Mutating a minibinder against a Sulfurimonas YfiR family protein

Target, a YfiR family protein from Sulfurimonas: MKQFLIFFILFSELLLANNLNYEMKIYDTIFHALFPTKKRVKVWSDNTEKLQQLAKLAIISPVKQQKNADILLLTNLSDIQNETPKFVCDYKLLKNYRTSAIGGFYWQKGRPNIIFLEKNLKKFHIKLPASMQEYIEE

Starting binder: MKKKYMYLFEFVLKNGKSYYSISPYQSTEEEARKKLERNLEEAVSLGYVKKDDVESIIYQKDENEQ

Backbone model:
Amino acid sequence: MKQFLIFFILFSELLLANNLNYEMKIYDTIFHALFPTKKRVKVWSDNTEKLQQLAKLAIISPVKQQKNADILLLTNLSDIQNETPKFVCDYKLLKNYRTSAIGGFYWQKGRPNIIFLEKNLKKFHIKLPASMQEYIEE
Amino acid sequence: MKKKYMYLFEFVLKNGKSYYSISPYQSTEEEARKKLERNLEEAVSLGYVKKDDVESIIYQKDENEQ
Repeated sequence: MKQFLIFFILFSELLLANNLNYEMKIYDTIFHALFPTKKRVKVWSDNTEKLQQLAKLAIISPVKQQKNADILLLTNLSDIQNETPKFVCDYKLLKNYRTSAIGGFYWQKGRPNIIFLEKNLKKFHIKLPASMQEYIEE
Repeated sequence: MKKKYMYLFEFVLKNGKSYYSISPYQSTEEEARKKLERNLEEAVSLGYVKKDDVESIIYQKDENEQ
């Protein structure tokens, strides 16, 4: 009875706001897991609009130069040659940045997908909490 | 067949801020509720939240299943 009322309220609010808030909350979860000791993570992105939206998250500090970033958020294939850790928004980019992509979050058939790459997590000395271990791929 | 989602959990704190957590990819509602409890316990043990600071818990699922 009370659980049913709670689900109804939550379900209604989710339908009205989900596209903007759901994805942002997933990114917040991901960045806190990747950088558990940082108050602010310096992020550069090839997609300035997406970075502006993400900057609403308190953990995100957008930067204009890649050299100042803790992590690069990549939405497209770009001619990027540095070894700064990368987080990709399309599964195809994982292959293009094999040596520096630590993971990705992307939509596939309308569903969210999260992946972390174990080799690169180790390379950058990132240890994920237990709640995120199931997203790690070798 | 039971429908599966990625659930997002929002732990609403007394100061009005929220801590977010996610279920495993492709969870049923039952699996998500069990994960919610484990995720809260982990967040408390890691010092991300204090259990006494959590006022409410909201959870939602990915919208594109339907």

Every structure and binding outcome here is computed rather than measured.

With Y20->W + S21->F, affinity for the target will probably decrease. Both mutations enlarge side chains on the binder's second strand, but neither version can be placed reliably on the target, so contacts offer no explanation. The starting binder remains the template, the best design so far, on which each candidate is built.

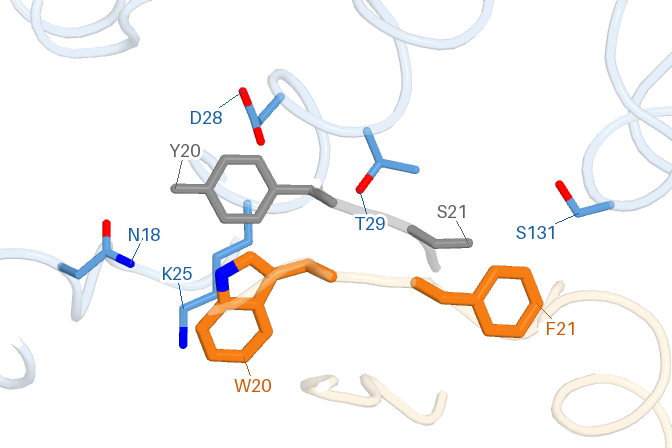
Y20->W + S21->F near target K25, D28 and T29, with old side chains gray, new ones orange and target residues blue. Throughout, dashed lines are the polar contacts of just the one model drawn; the description keeps to bonds found in a majority of the models.

Our model suggests that L8->F + E42->Q hinders recognition of the target. The binder's first strand gains a ring and its helix loses a charge, while its placement stays uncertain. Neither mutation is kept.

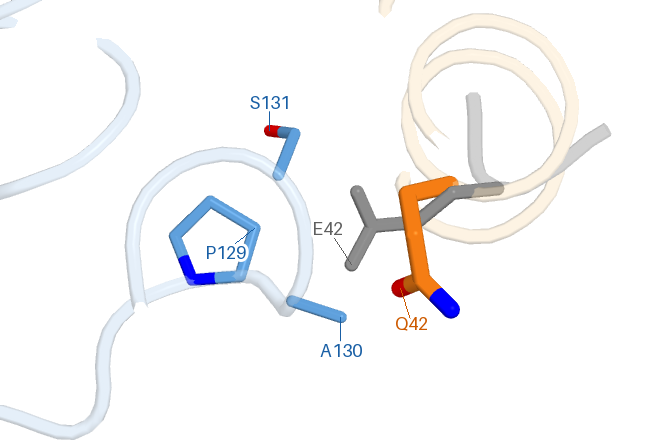
E42->Q beside target P129, A130 and S131.

The predicted effect of I58->E + E63->M on binding, judged against the template, is a reduction. A charge enters the binder's third strand and leaves the following loop, with no trustworthy contacts to interpret.

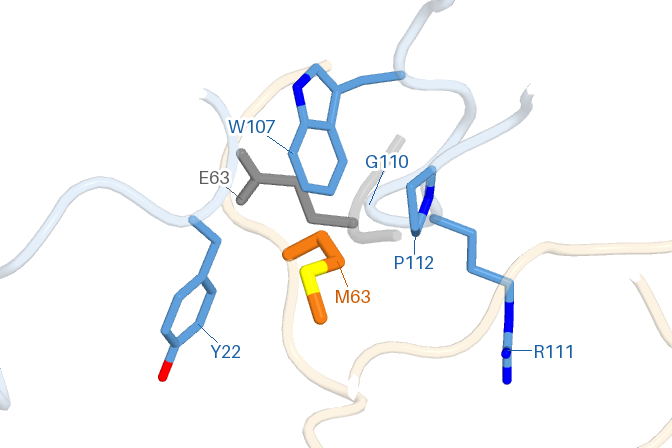
E63->M near target Y22, W107 and R111, with the old binder overlaid on the new pose.

With Y59->R + E65->F, affinity is expected to fall. The binder trades a strand aromatic for a positive charge and a loop acid for an aromatic, and still docks in no definite way.

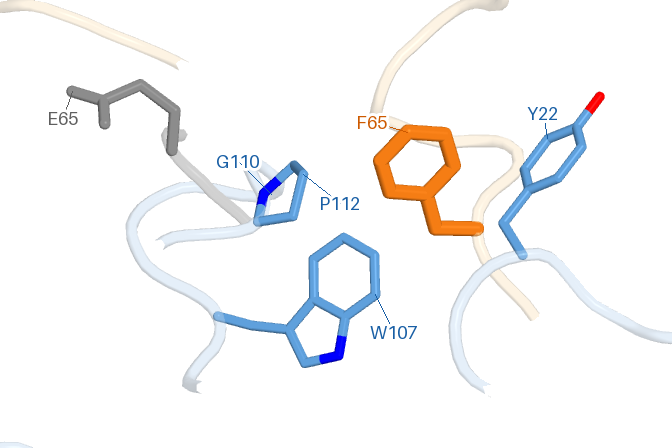
E65->F near target Y22, W107 and P112, with the old binder overlaid on the new pose.

Our model suggests that E63->I + E65->D weakens recognition. Making one loop acid hydrophobic and shortening another leaves the binder's position unresolved, and the template stands.

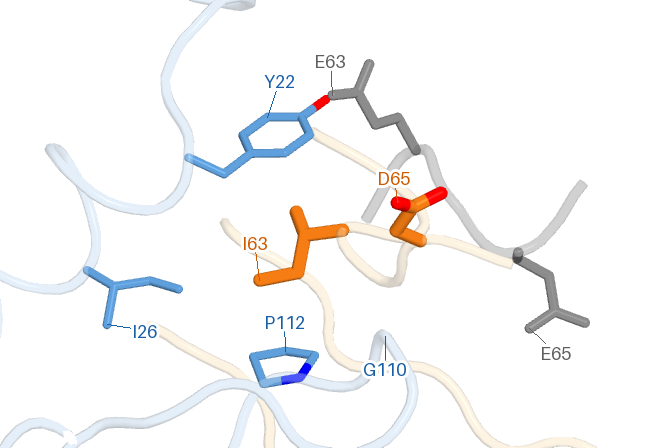
E63->I + E65->D near target Y22, I26 and P112, with the old binder overlaid on the new pose.

The computed effect of Y25->R + N64->H on binding is an improvement. The binder now takes a definite position, with its R25 lying against target Y135 and forming a salt bridge with target E137, while its H64 grazes target W107 and G110. Arginine plausibly suits this site because it offers both a long stem for packing and a charge that tyrosine lacks, though either mutation could contribute. This candidate becomes the template.

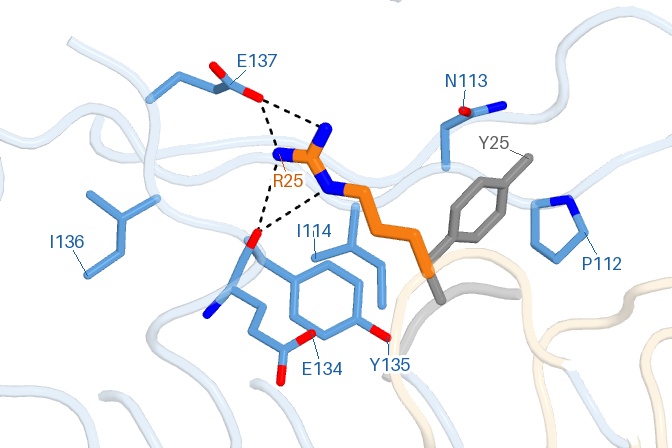
Y25->R among target I114, E134, Y135 and E137.

With I22->V + K35->A, affinity is predicted to increase greatly. Binder I22 rests on target M132 and Y135, whereas the smaller valine meets target T29 and M132. On the binder's helix, alanine gives up the salt bridge from K35 to target E134, and elsewhere binder M6 gains contact with target Y22. Trimming these side chains may let the binder settle better, outweighing the lost charge pair. Both mutations carry forward.

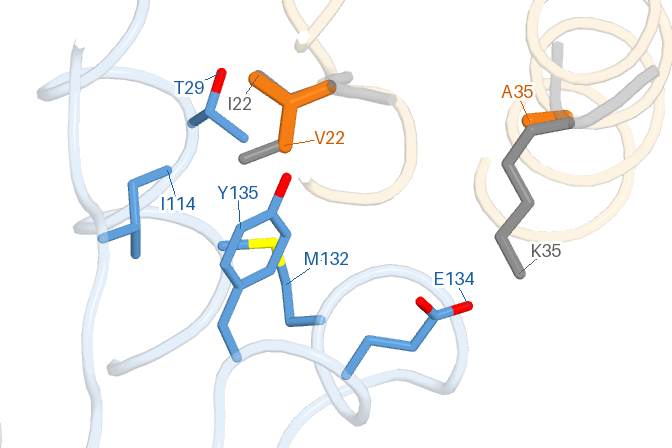
I22->V + K35->A with target T29, M132, E134 and Y135.

Our model suggests that R33->K + Q60->T enhances recognition. Binder helix position 33 has no lasting contact either way, and threonine on the third strand only brushes target Y22, where glutamine packs. Backbone hydrogen bonds from binder K4 to target R111 and binder M6 to target Y22 disappear, so the contacts do not explain the gain. The template takes both mutations.

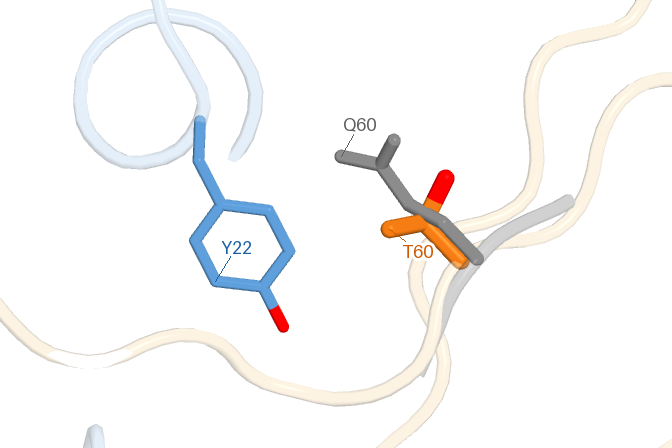
Q60->T beside target Y22.

The predicted effect of E42->Y + Y48->V on binding is a large reduction. In the template, binder E42 hydrogen-bonds to target S131 and to the backbone of target A130 and S131, while binder loop residue Y48 leans on target P36. The candidate has no reliable placement. A carboxylate suits the exposed backbone amides at the start of a helix, so losing it is a plausible cause, although the loss of Y48 may also matter.

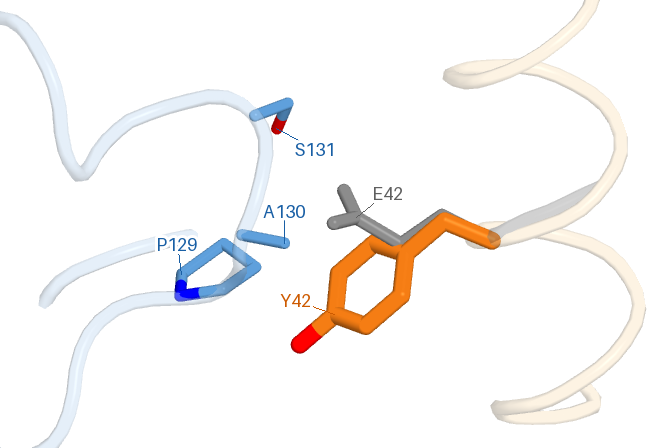
E42->Y near target P129, A130 and S131, with the candidate overlaid on the template's pose.

With M6->W + T60->E, affinity is expected to drop sharply. Binder loop residue M6 sits against target P112 and Y135. Tryptophan contacts target I26, P112 and I114 and hydrogen-bonds to Y135, while binder E60 skims target Y22 and K25. The binder shifts, however, and its R25 loses its hold on target Y135 and exchanges the backbone of target I114 for that of P112. The bulky ring may gain its contacts at the arginine's expense.

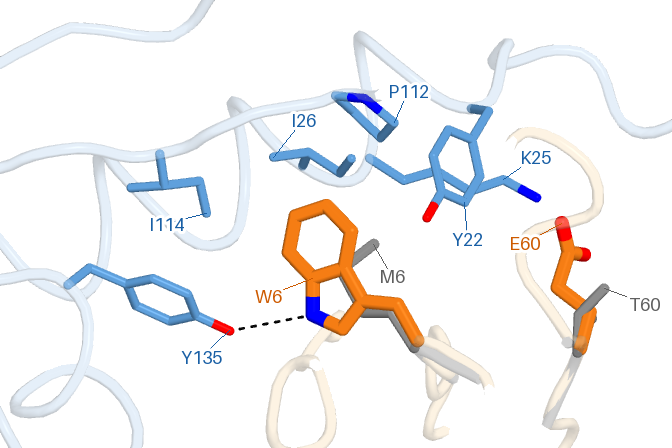
M6->W + T60->E among target Y22, I26, P112 and Y135, with the old binder overlaid on the new pose.

Our model suggests that R25->I + E63->W severely hinders recognition. Isoleucine preserves the packing and backbone hydrogen bond with target Y135, but loses the salt bridge to target E137 and the hydrogen bonds to target I114 and E134. Binder W63 keeps contact with target Y22 and adds W107. Extra hydrophobic contact seems a poor substitute for arginine's polar network, though the mutations are not tested separately.

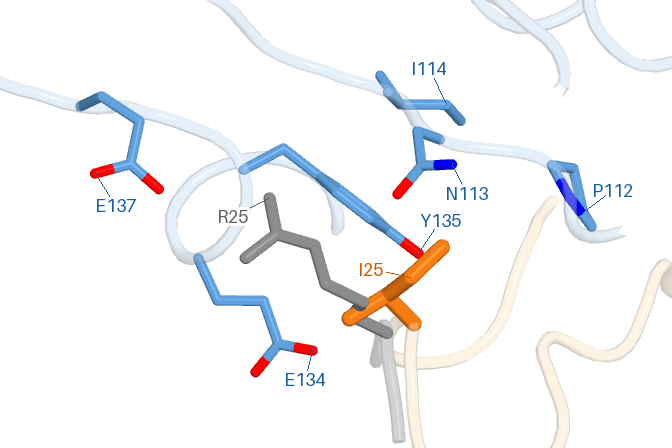
R25->I among target I114, E134, Y135 and E137.

Judged against the template, E10->D + K61->Y improves predicted binding. The shorter acid on the binder's first strand retains the salt bridge to target K25, and binder loop position 61 still only grazes target Y22. Binder K4 and M6 recover their backbone hydrogen bonds and binder L8 reaches target I26, although some packing is lost, including binder V22 against target Y135. A subtle reseating of the strand may explain the gain. Both mutations are kept.

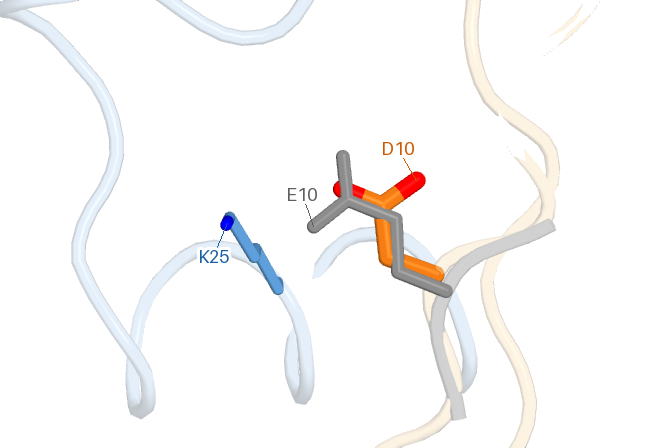
E10->D beside target K25.

With L8->N + Y20->D, predicted affinity falls steeply. In the template, binder L8 nestles against target Y22, K25 and I26, and binder Y20 covers target L20, K25 and D28. The candidate can no longer be docked with confidence. Small polar side chains probably strip the strands of their packing against this target helix, and the new aspartate may also repel target D28.

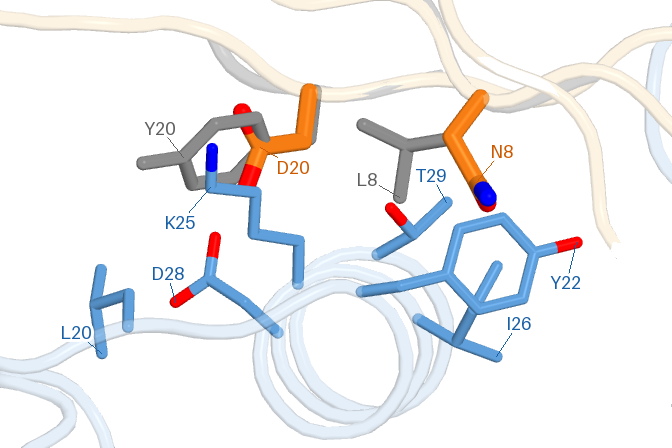
L8->N + Y20->D near target Y22, K25, I26 and D28, with the candidate overlaid on the template's pose.

Our model suggests that T60->L + H64->F greatly impairs recognition. Leucine exchanges a light touch on target Y22 for packing against target K25. Phenylalanine, like histidine, lies against target W107 and G110 and shares a backbone hydrogen bond with G110. These local contacts explain little, so the cost may come from an accompanying shift of the binder, whose K4 loses its hydrogen bond to target R111.

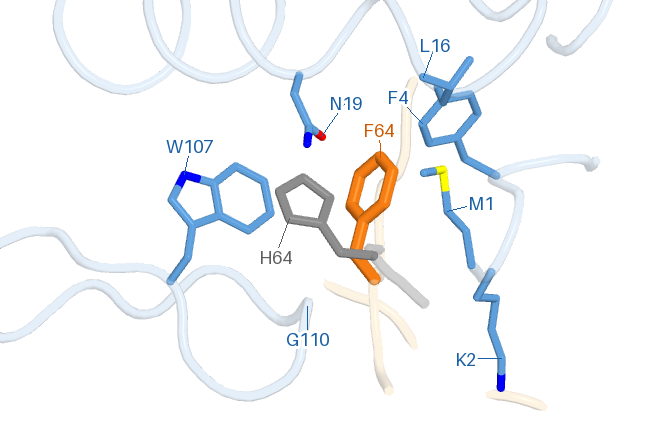
H64->F with target residues including W107 and G110, with the old binder overlaid on the new pose.

The computed effect of M6->Y + N39->R on binding is a large reduction. Binder M6 fits among target I26, P112, I114 and Y135, while binder helix residue N39 scarcely reaches target S131. The candidate has no dependable placement. As with tryptophan, a rigid ring may fit this hydrophobic patch less well than flexible methionine, but the new arginine could share the blame.

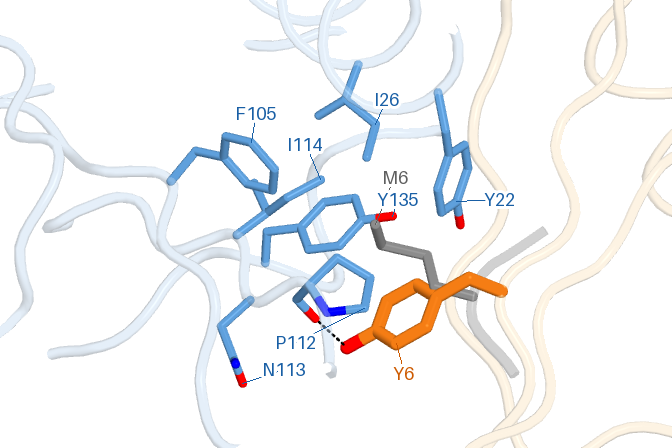
M6->Y among target I26, P112, I114 and Y135.

With L8->F + E63->V, affinity is expected to decrease greatly. Phenylalanine touches the same target residues as leucine, but valine forfeits the salt bridge from binder E63 to target R111 and only brushes that residue and G110. The binder moves, separating its D10 from target K25 and its Y20 from target L20. Crowding by the ring, the lost charge, or both could be responsible, and the template stays.

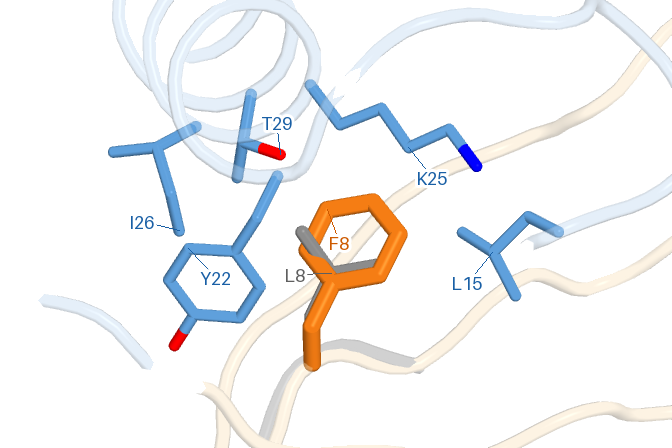
L8->F against target Y22, K25 and I26, with the old binder overlaid on the new pose.

The best design overall carries E10->D + I22->V + Y25->R + R33->K + K35->A + Q60->T + K61->Y + N64->H. It has a confidently modelled interface and is predicted to bind far better than the start.

Final binder: MKKKYMYLFDFVLKNGKSYYSVSPRQSTEEEAKKALERNLEEAVSLGYVKKDDVESIIYTYDEHEQ

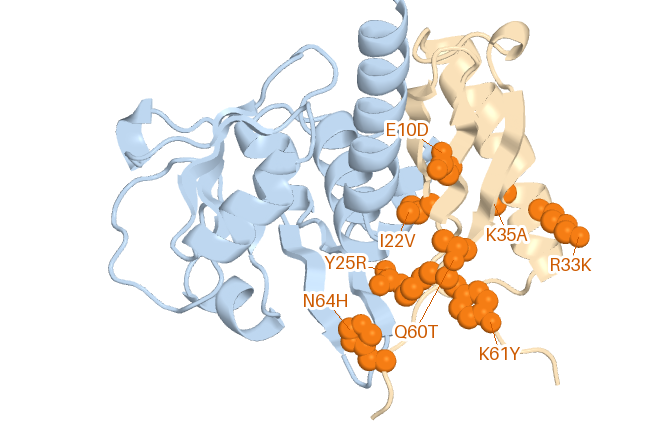
The final complex, with the target pale blue, the binder pale orange and side chains that differ from the start as orange spheres.

The predictions favor a binder with moderately sized hydrophobic side chains at its center: M6 among target I26, P112, I114 and Y135, L8 against target Y22, K25 and I26, and V22 on target M132. Binder Y20 adds an aromatic surface over target L20, K25 and D28.

Around that packing, they favor matched polar partners. Binder R25 pairs with target E137 and bonds to nearby target backbone, while the binder's acids D10, E63 and E42 meet target K25, R111 and the helix start at A130 and S131, respectively. Binder H64 rests on target W107 and G110, and backbone hydrogen bonds from binder K4, M6, S23 and H64 add further support.

The predictions argue against aromatic rings at binder positions 6 and 8, small polar residues at 8 and 20, and removing the charge at 25, 42 or 63. Because the mutations come in pairs, each of these preferences remains an inference.